The target was N-acetylglutamate synthase from Acinetobacter.

Its sequence: MLNLLNNKVFMSVANTANGDVNSATRFYYNQKNGVVTATYSGGFVVKGSIIGKMLDEYNFEICYQHLTVAGELKAGHCKSKISLLDNDVIKIDETWKFLTGDQAEGTSELVEVVLN

The starting minibinder: SKIRGVLDKALKRRRELEKIAKRRGKGTIIAVFSEKNIRKEFESTVRRFRKILRKRGMSPEDIEKTVLKIMTDFFTEVLEIAYRNVQ

This is the structural model for those sequences.
Amino acid sequence: MLNLLNNKVFMSVANTANGDVNSATRFYYNQKNGVVTATYSGGFVVKGSIIGKMLDEYNFEICYQHLTVAGELKAGHCKSKISLLDNDVIKIDETWKFLTGDQAEGTSELVEVVLN
Amino acid sequence: SKIRGVLDKALKRRRELEKIAKRRGKGTIIAVFSEKNIRKEFESTVRRFRKILRKRGMSPEDIEKTVLKIMTDFFTEVLEIAYRNVQ
């Protein structure tokens, strides 16, 4: 297993309008022994956290929770697929579902923030 | 009017980055920062921040100044990341 998510930073580049994440949100991922963890903040998210598991080399699922700038505490589930773009830049395609509130569903796309 | 200028500058920069990315063989990377998604995110983000600030009792004038600052910083950073990704 290539640990593609380990020590990686992602940004959102697309999200359905009913989501709290936008391009100002940063996701700080780690991956170790099939366990996925992350923190995120920015956009309409004050602070969020993620725990999940790899399903195979390019697919994983997570539970997430975050506090919004409007003061809402939300939790959800997401199934995610990893793909490689030019130069092995990582893209994540997410199908997310809130398990709290109105239980909205949506999709999003994340791209790796290539560091200096 | 000023807020529309932020979107216009972002789209112009994105078009410049598309030319750079294609020369460097990084067309799939720049495609992720599409003009359609930039416009859509601009509209939804502006609308949502205005609603939040209005609910907090901020004056219309202060809302517009605040949203202008937020959106300027937002797209400046987004396009700097896009630039780094296509270097």

Every structure and outcome here came from a computational model, so take them as plausible predictions that nobody has measured.

## Candidate 1: V32Y

The predicted binding call for V32Y was a large loss against the starting design, our incumbent. The binder's V32, in helix 2, sat against the target's strand residues V13, K91 and V111. Tyrosine kept those neighbours and reached L85, but the binder's G27 and T28 lost backbone hydrogen bonds with the target's D86. The ring probably displaced the helix, and new hydrogen bonds from helix 3 did not compensate.

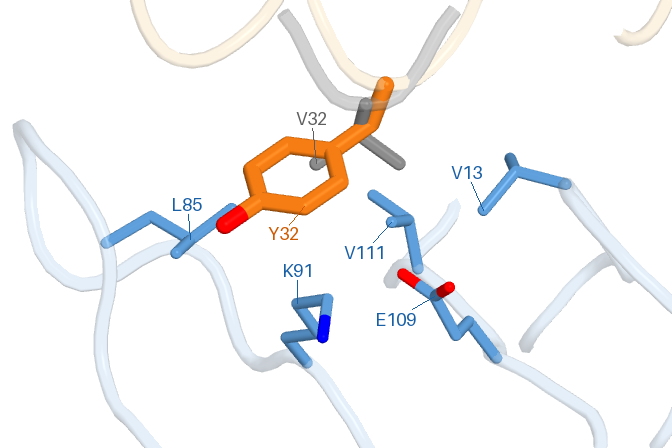
V32Y, with the old side chain gray, the new one orange, and target residues including V13, L85, K91 and V111 blue. In every panel, a dashed line is a polar contact in that particular model; the text follows the consensus of the predictions, so the two can differ.

## Candidate 2: F33I+K40L

From what the model said, F33I+K40L likely diminished binding. The binder's loop residue F33 had covered the target's M11, V13 and V111, whereas isoleucine reached only M11. In helix 3, K40L gave up a faint contact with the target's N15. Hydrogen bonds to the target's D86 went too. Poorer hydrophobic coverage was a plausible cause, though neither replacement was tested alone.

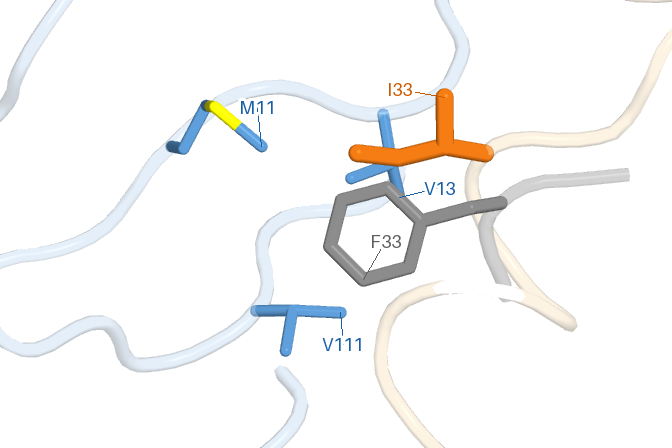
F33I beside the target's M11, V13 and V111.

## Candidate 3: N37M

There was reason to expect that N37M made binding weaker. In the binder's helix 3, N37 only grazed the target's V13 and A14. Methionine settled against V13, and the binder's T45 gained a hydrogen bond to the target's N22. Those added contacts left the loss unexplained.

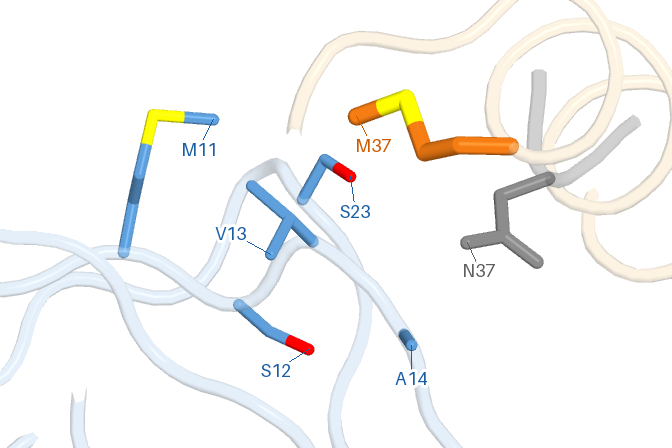
N37M near the target's M11, V13, A14 and S23.

## Candidate 4: I81W+N85Y

For I81W+N85Y, both in helix 4, the computed call was a large loss. Tryptophan still lay against the target's M11 and V113. Tyrosine added contact with the target's V111 and kept asparagine's hydrogen bond to the E112 backbone, but dropped the one to V114. Over in helix 2, contacts with the target's D86 and V89 slipped, suggesting that the added bulk shifted the binder.

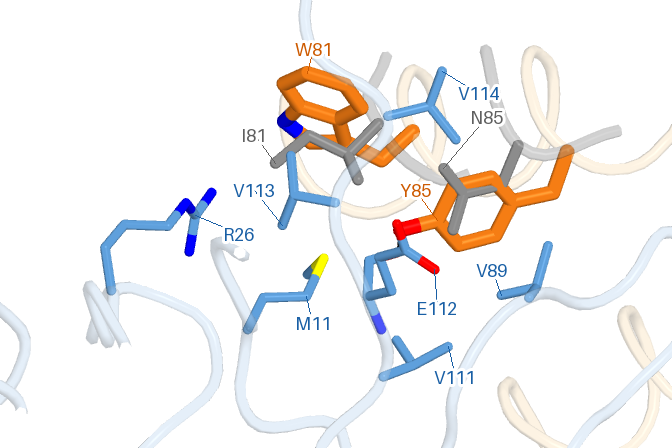
I81W+N85Y among the target's M11, V111, E112, V113 and V114.

## Candidate 5: R48E+R84V

By the model's account, R48E+R84V likely reduced binding. Consider what the binder's R48 had been doing from helix 3: it formed a salt bridge with the target's D20, hydrogen-bonded to the G19 backbone and leaned on F44. Glutamate kept only F44. In helix 4, V84 rested on the target's N116, which arginine had merely brushed. Putting a negative charge near D20 may have been the cost, although the pairing prevented firm blame.

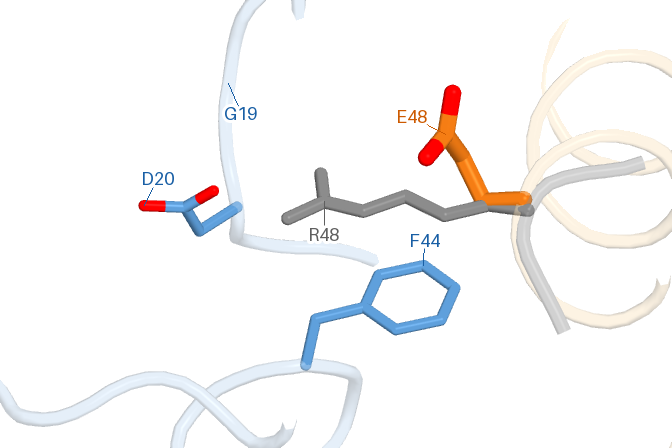
R48E beside the target's G19, D20 and F44.

## Candidate 6: N37I

We had reason to expect much weaker binding from N37I. Isoleucine turned a glancing contact with the target's A14 into real packing, but the binder's G27 and T28 lost hydrogen bonds to the target's D86. Perhaps fitting a branched side chain here pulled helix 2 out of position.

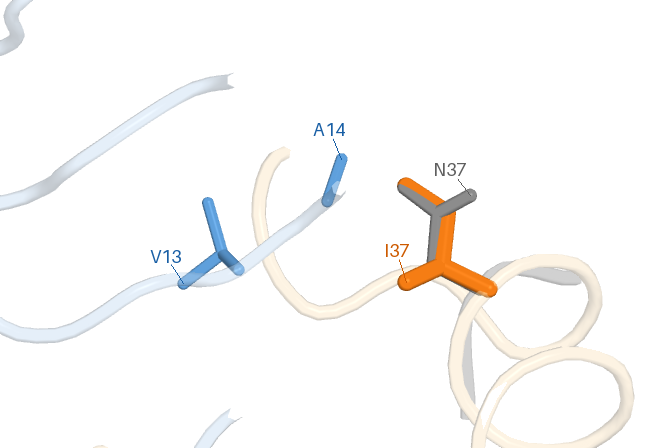
N37I next to the target's V13 and A14.

## Candidate 7: G27Y

The modelled call for G27Y was a large loss. In helix 2, the glycine's backbone had hydrogen-bonded to the target's D86. With tyrosine there, the model could not place the binder reliably, so we had no new contacts to read. Glycine has no side chain, which may have allowed a close approach to that target loop.

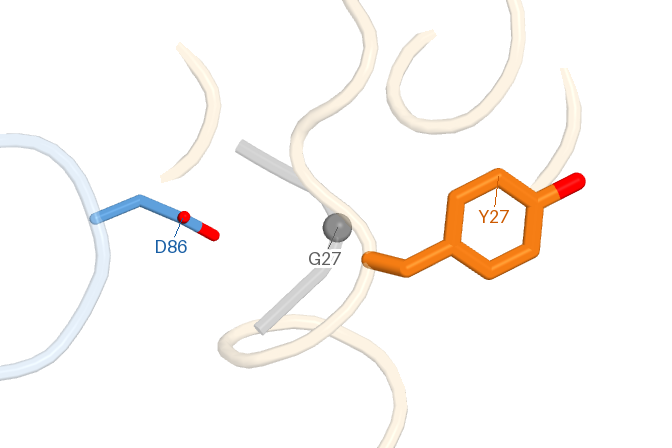
G27Y with the target's D86.

## Candidate 8: V32M+R48Y

According to the model, V32M+R48Y likely diminished binding sharply. Methionine traded the target's V111 for L85. Tyrosine lay against the target's F44 and V69 but gave up arginine's polar bonds to G19 and D20, and the binder's I52 and R56 lost their hold on F44 and V69, respectively. Crowding at one site, missing polar bonds at the other, or both could have been responsible.

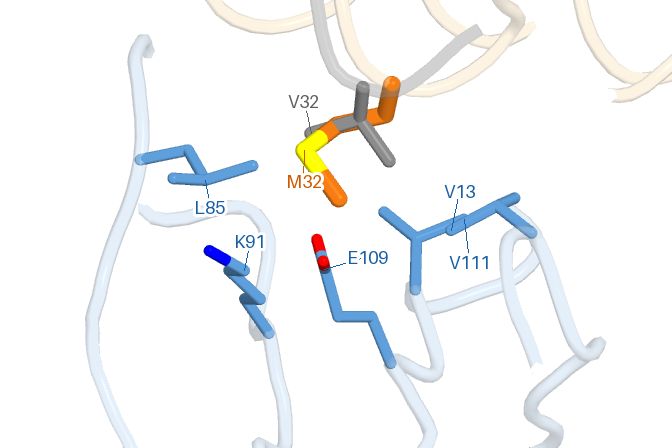
V32M among the target's V13, L85, K91 and V111.

## Candidate 9: K40R+R48E

K40R+R48E was expected to make binding far weaker. No trustworthy arrangement of the complex emerged. K40R preserved the charge at a position that scarcely met the target's N15, while R48E again reversed the charge facing its D20. That made glutamate the likelier suspect, without isolating it.

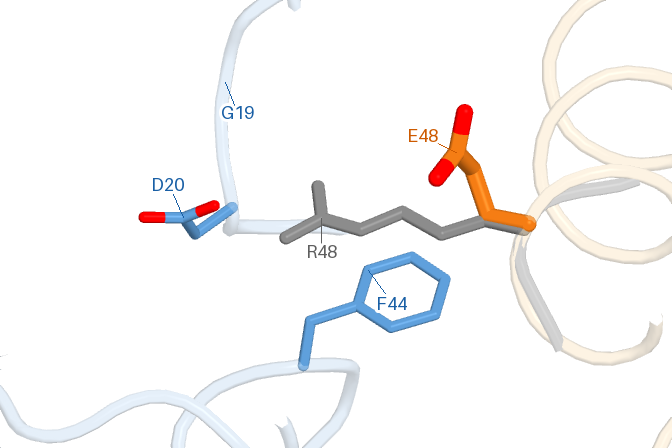
R48E, with the variant laid onto the earlier design's pose, beside the target's G19, D20 and F44.

## Candidate 10: K26E+F49Y

The predicted call for K26E+F49Y was a heavy loss. In helix 3, tyrosine kept phenylalanine's contact with the target's F44 and added a hydrogen bond to the G43 backbone. In helix 2, K26 had skimmed the target's D86 and N87; glutamate skimmed only N87, and the binder's G27 and T28 lost contacts with D86. Repulsion between the two acids was one possible reading, though the tyrosine could not be cleared.

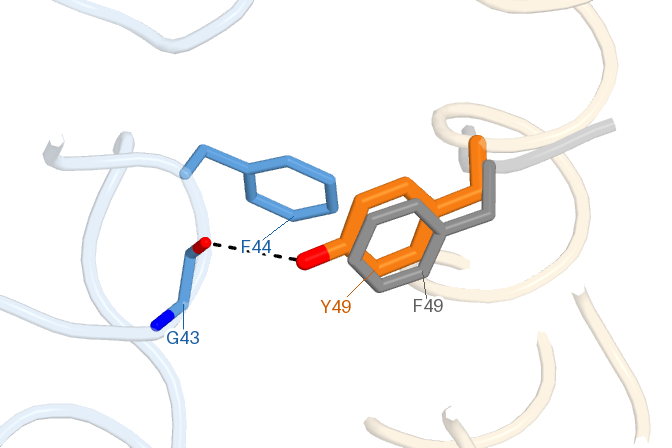
F49Y beside the target's G43 and F44.

## Candidate 11: V32W

From what the model said, V32W likely cut binding severely. Valine had fitted against the target's V13, K91 and V111, but with tryptophan the binder found no dependable placement. Taken with V32Y, this suggested too little room on those strands for an aromatic ring.

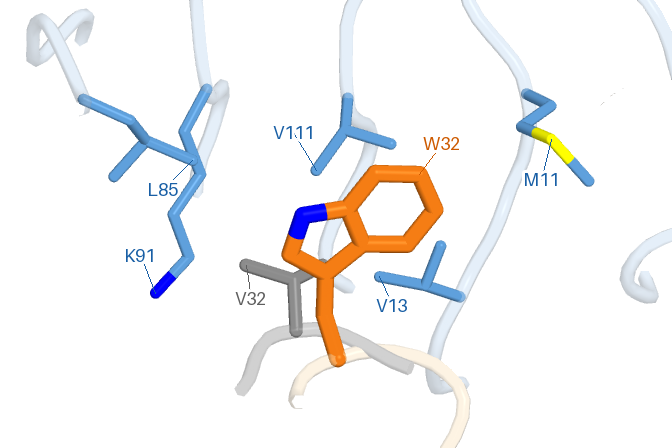
V32W among the target's M11, V13, L85, K91 and V111.

## Candidate 12: V32L+I52W

There was reason to expect far weaker binding from V32L+I52W. Both replacements enlarged hydrophobic side chains that were already in contact, V32 with the target's strands and I52, in helix 3, with its F44. The resulting complex was too uncertain to interpret, so overfilling either site remained a guess.

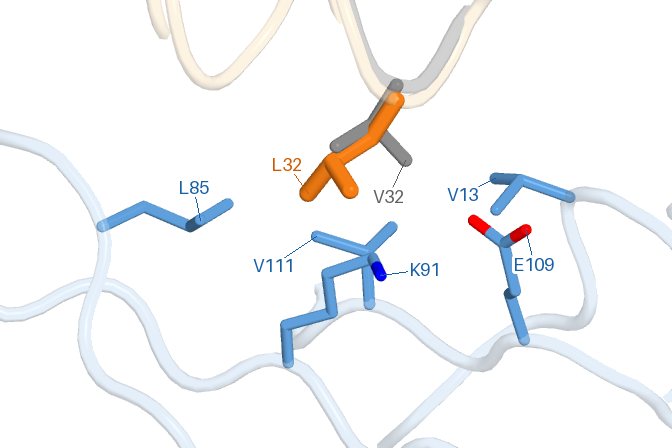
V32L, superimposed on the earlier design's pose, with the target's V13, L85, K91 and V111.

## Candidate 13: N37E+F74L

The computed call for N37E+F74L was a large loss, and the starting design remained the incumbent. Glutamate brought a charge to a position bordering the target's nonpolar V13 and A14. Leucine removed a helix 4 ring that had rested on the target's N22, S23 and A24. Either might have hurt, but the model offered no reliable geometry to show how.

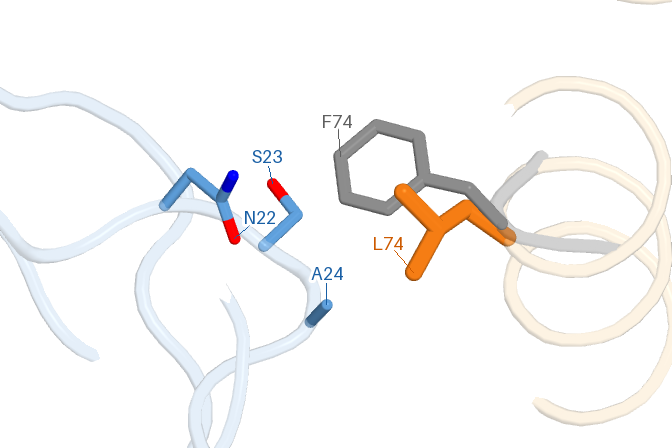
F74L, overlaid on the earlier design's pose, beside the target's N22, S23 and A24.

## Candidate 14: K26R+F74Y

By the model's account, K26R+F74Y likely enhanced binding greatly, and this candidate became the incumbent. Arginine kept the positive charge near the target's D86 and settled against N87, which lysine had only grazed. Tyrosine kept an aromatic ring on the target's N22 and A24, while losing S23. Closer packing by arginine may have helped, and a hydroxyl may have suited that fairly polar loop, but we could not divide the credit.

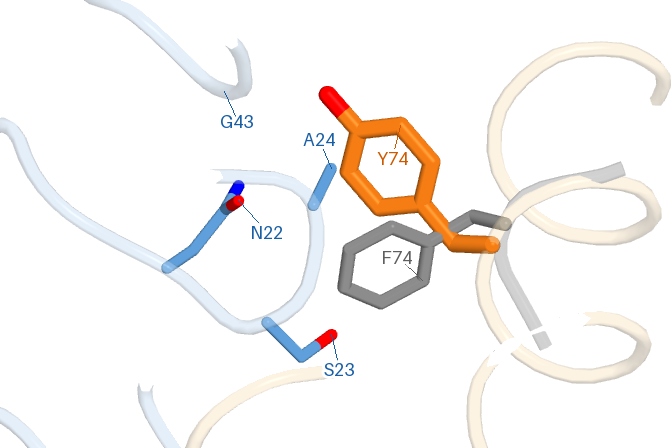
F74Y with the target's N22, S23, A24 and G43.

## Candidate 15: V78K

Adding V78K was expected to make binding stronger, and it was carried forward with K26R+F74Y. Like valine, this helix 4 lysine touched the target's M11 and S23, and the binder's Y74 now reached the target's G43. Lysine's long hydrocarbon stem can pack while its charged tip stays in water, which plausibly suited this partly polar patch.

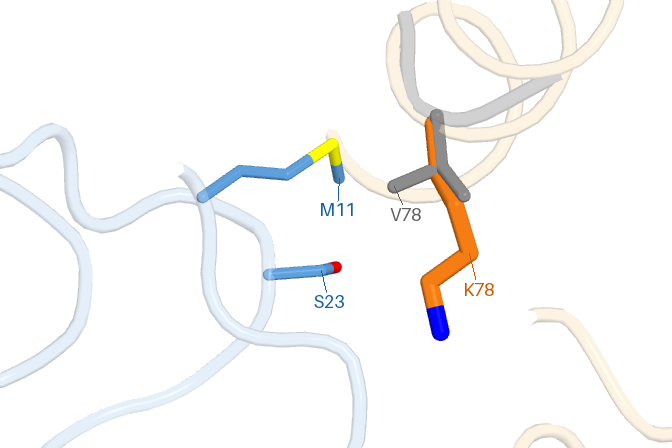
V78K against the target's M11 and S23.

## Candidate 16: R48K

The predicted call for R48K was essentially no change, so the incumbent kept arginine. Lysine lost the salt bridge to the target's D20, but held on to F44 and the G19 backbone and added a hydrogen bond to the A17 backbone. It also avoided arginine's close approach to the target's positively charged K74. Those changes apparently balanced, suggesting that the salt bridge itself was dispensable.

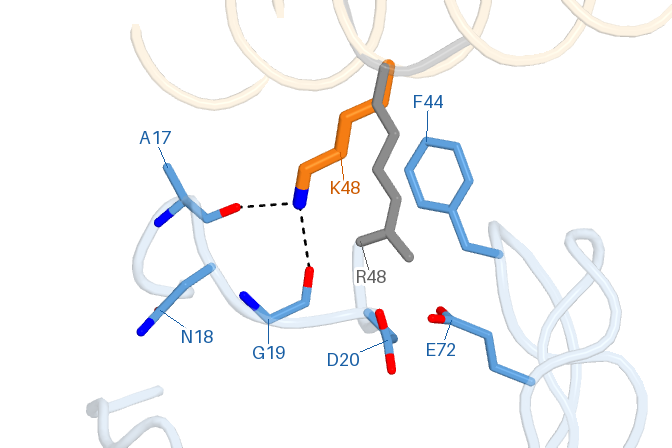
R48K near the target's A17, G19, D20 and F44.

## Candidate 17: N85T

According to the model, N85T likely had no appreciable effect on binding, and the incumbent stood. Threonine gave up asparagine's hydrogen bonds to the target's E112 and V114 backbones and rested on V89 instead, while the binder's K78 lost touch with the target's M11. Either the new packing compensated, or the lost contacts had contributed little.

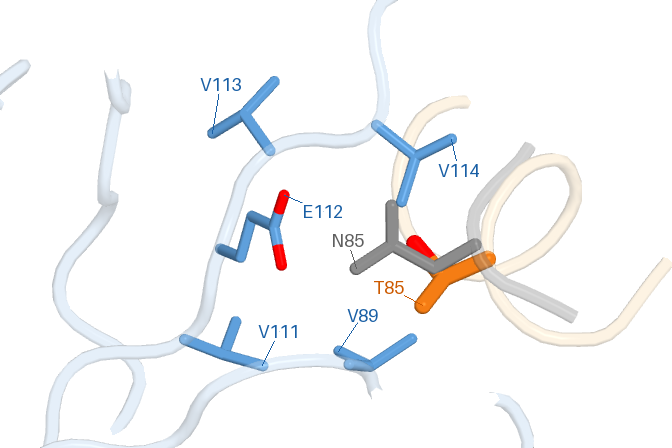
N85T among the target's V89, E112 and V114.

## What the predictions favored

The best design overall was candidate 15, carrying K26R+F74Y+V78K. Its interface was modelled with confidence, and its predicted binding was far better than that of the start.

Its sequence: SKIRGVLDKALKRRRELEKIAKRRGRGTIIAVFSEKNIRKEFESTVRRFRKILRKRGMSPEDIEKTVLKIMTDYFTEKLEIAYRNVQ

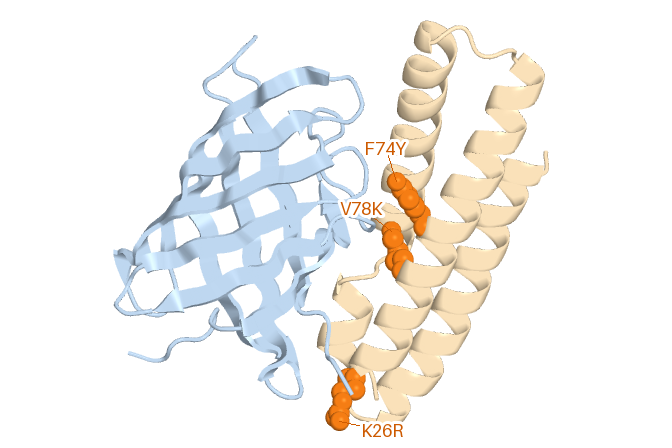
The whole final complex, with the target pale blue, the binder pale orange and the side chains of K26R+F74Y+V78K as orange spheres.

So what did this target want from a binder? Around helix 2, the predictions favored a close fit: glycine at 27 and threonine at 28 bonding to the target's D86, I29 packed alongside, and a compact valine at 32 and probably an aromatic ring at 33 on the target's strands. Every larger residue tried at 32, alone or paired, fared much worse, and lost bonds to D86 repeatedly accompanied poorer outcomes.

Along helix 3, the favored design placed T45, F49 and I52 around the target's F44, with E41 hydrogen-bonded to the target's S23. Position 48 did best with a positive hydrogen-bond donor, either arginine or lysine. Along helix 4, the predictions favored tyrosine at 74, tested only together with arginine at binder position 26, and lysine at 78. The binder's E77 paired with the target's R26, its I81 covered the target's M11 and V113, and its position 85 accepted asparagine or threonine.

The predictions argued against bulk at binder positions 27 and 32, and against methionine or isoleucine at 37. More tentatively, since these came in pairs, they also argued against acids at 26 or 48 and large rings at 81 and 85. An added local contact was a poor guide on its own, especially when the fit at the target's D86 suffered.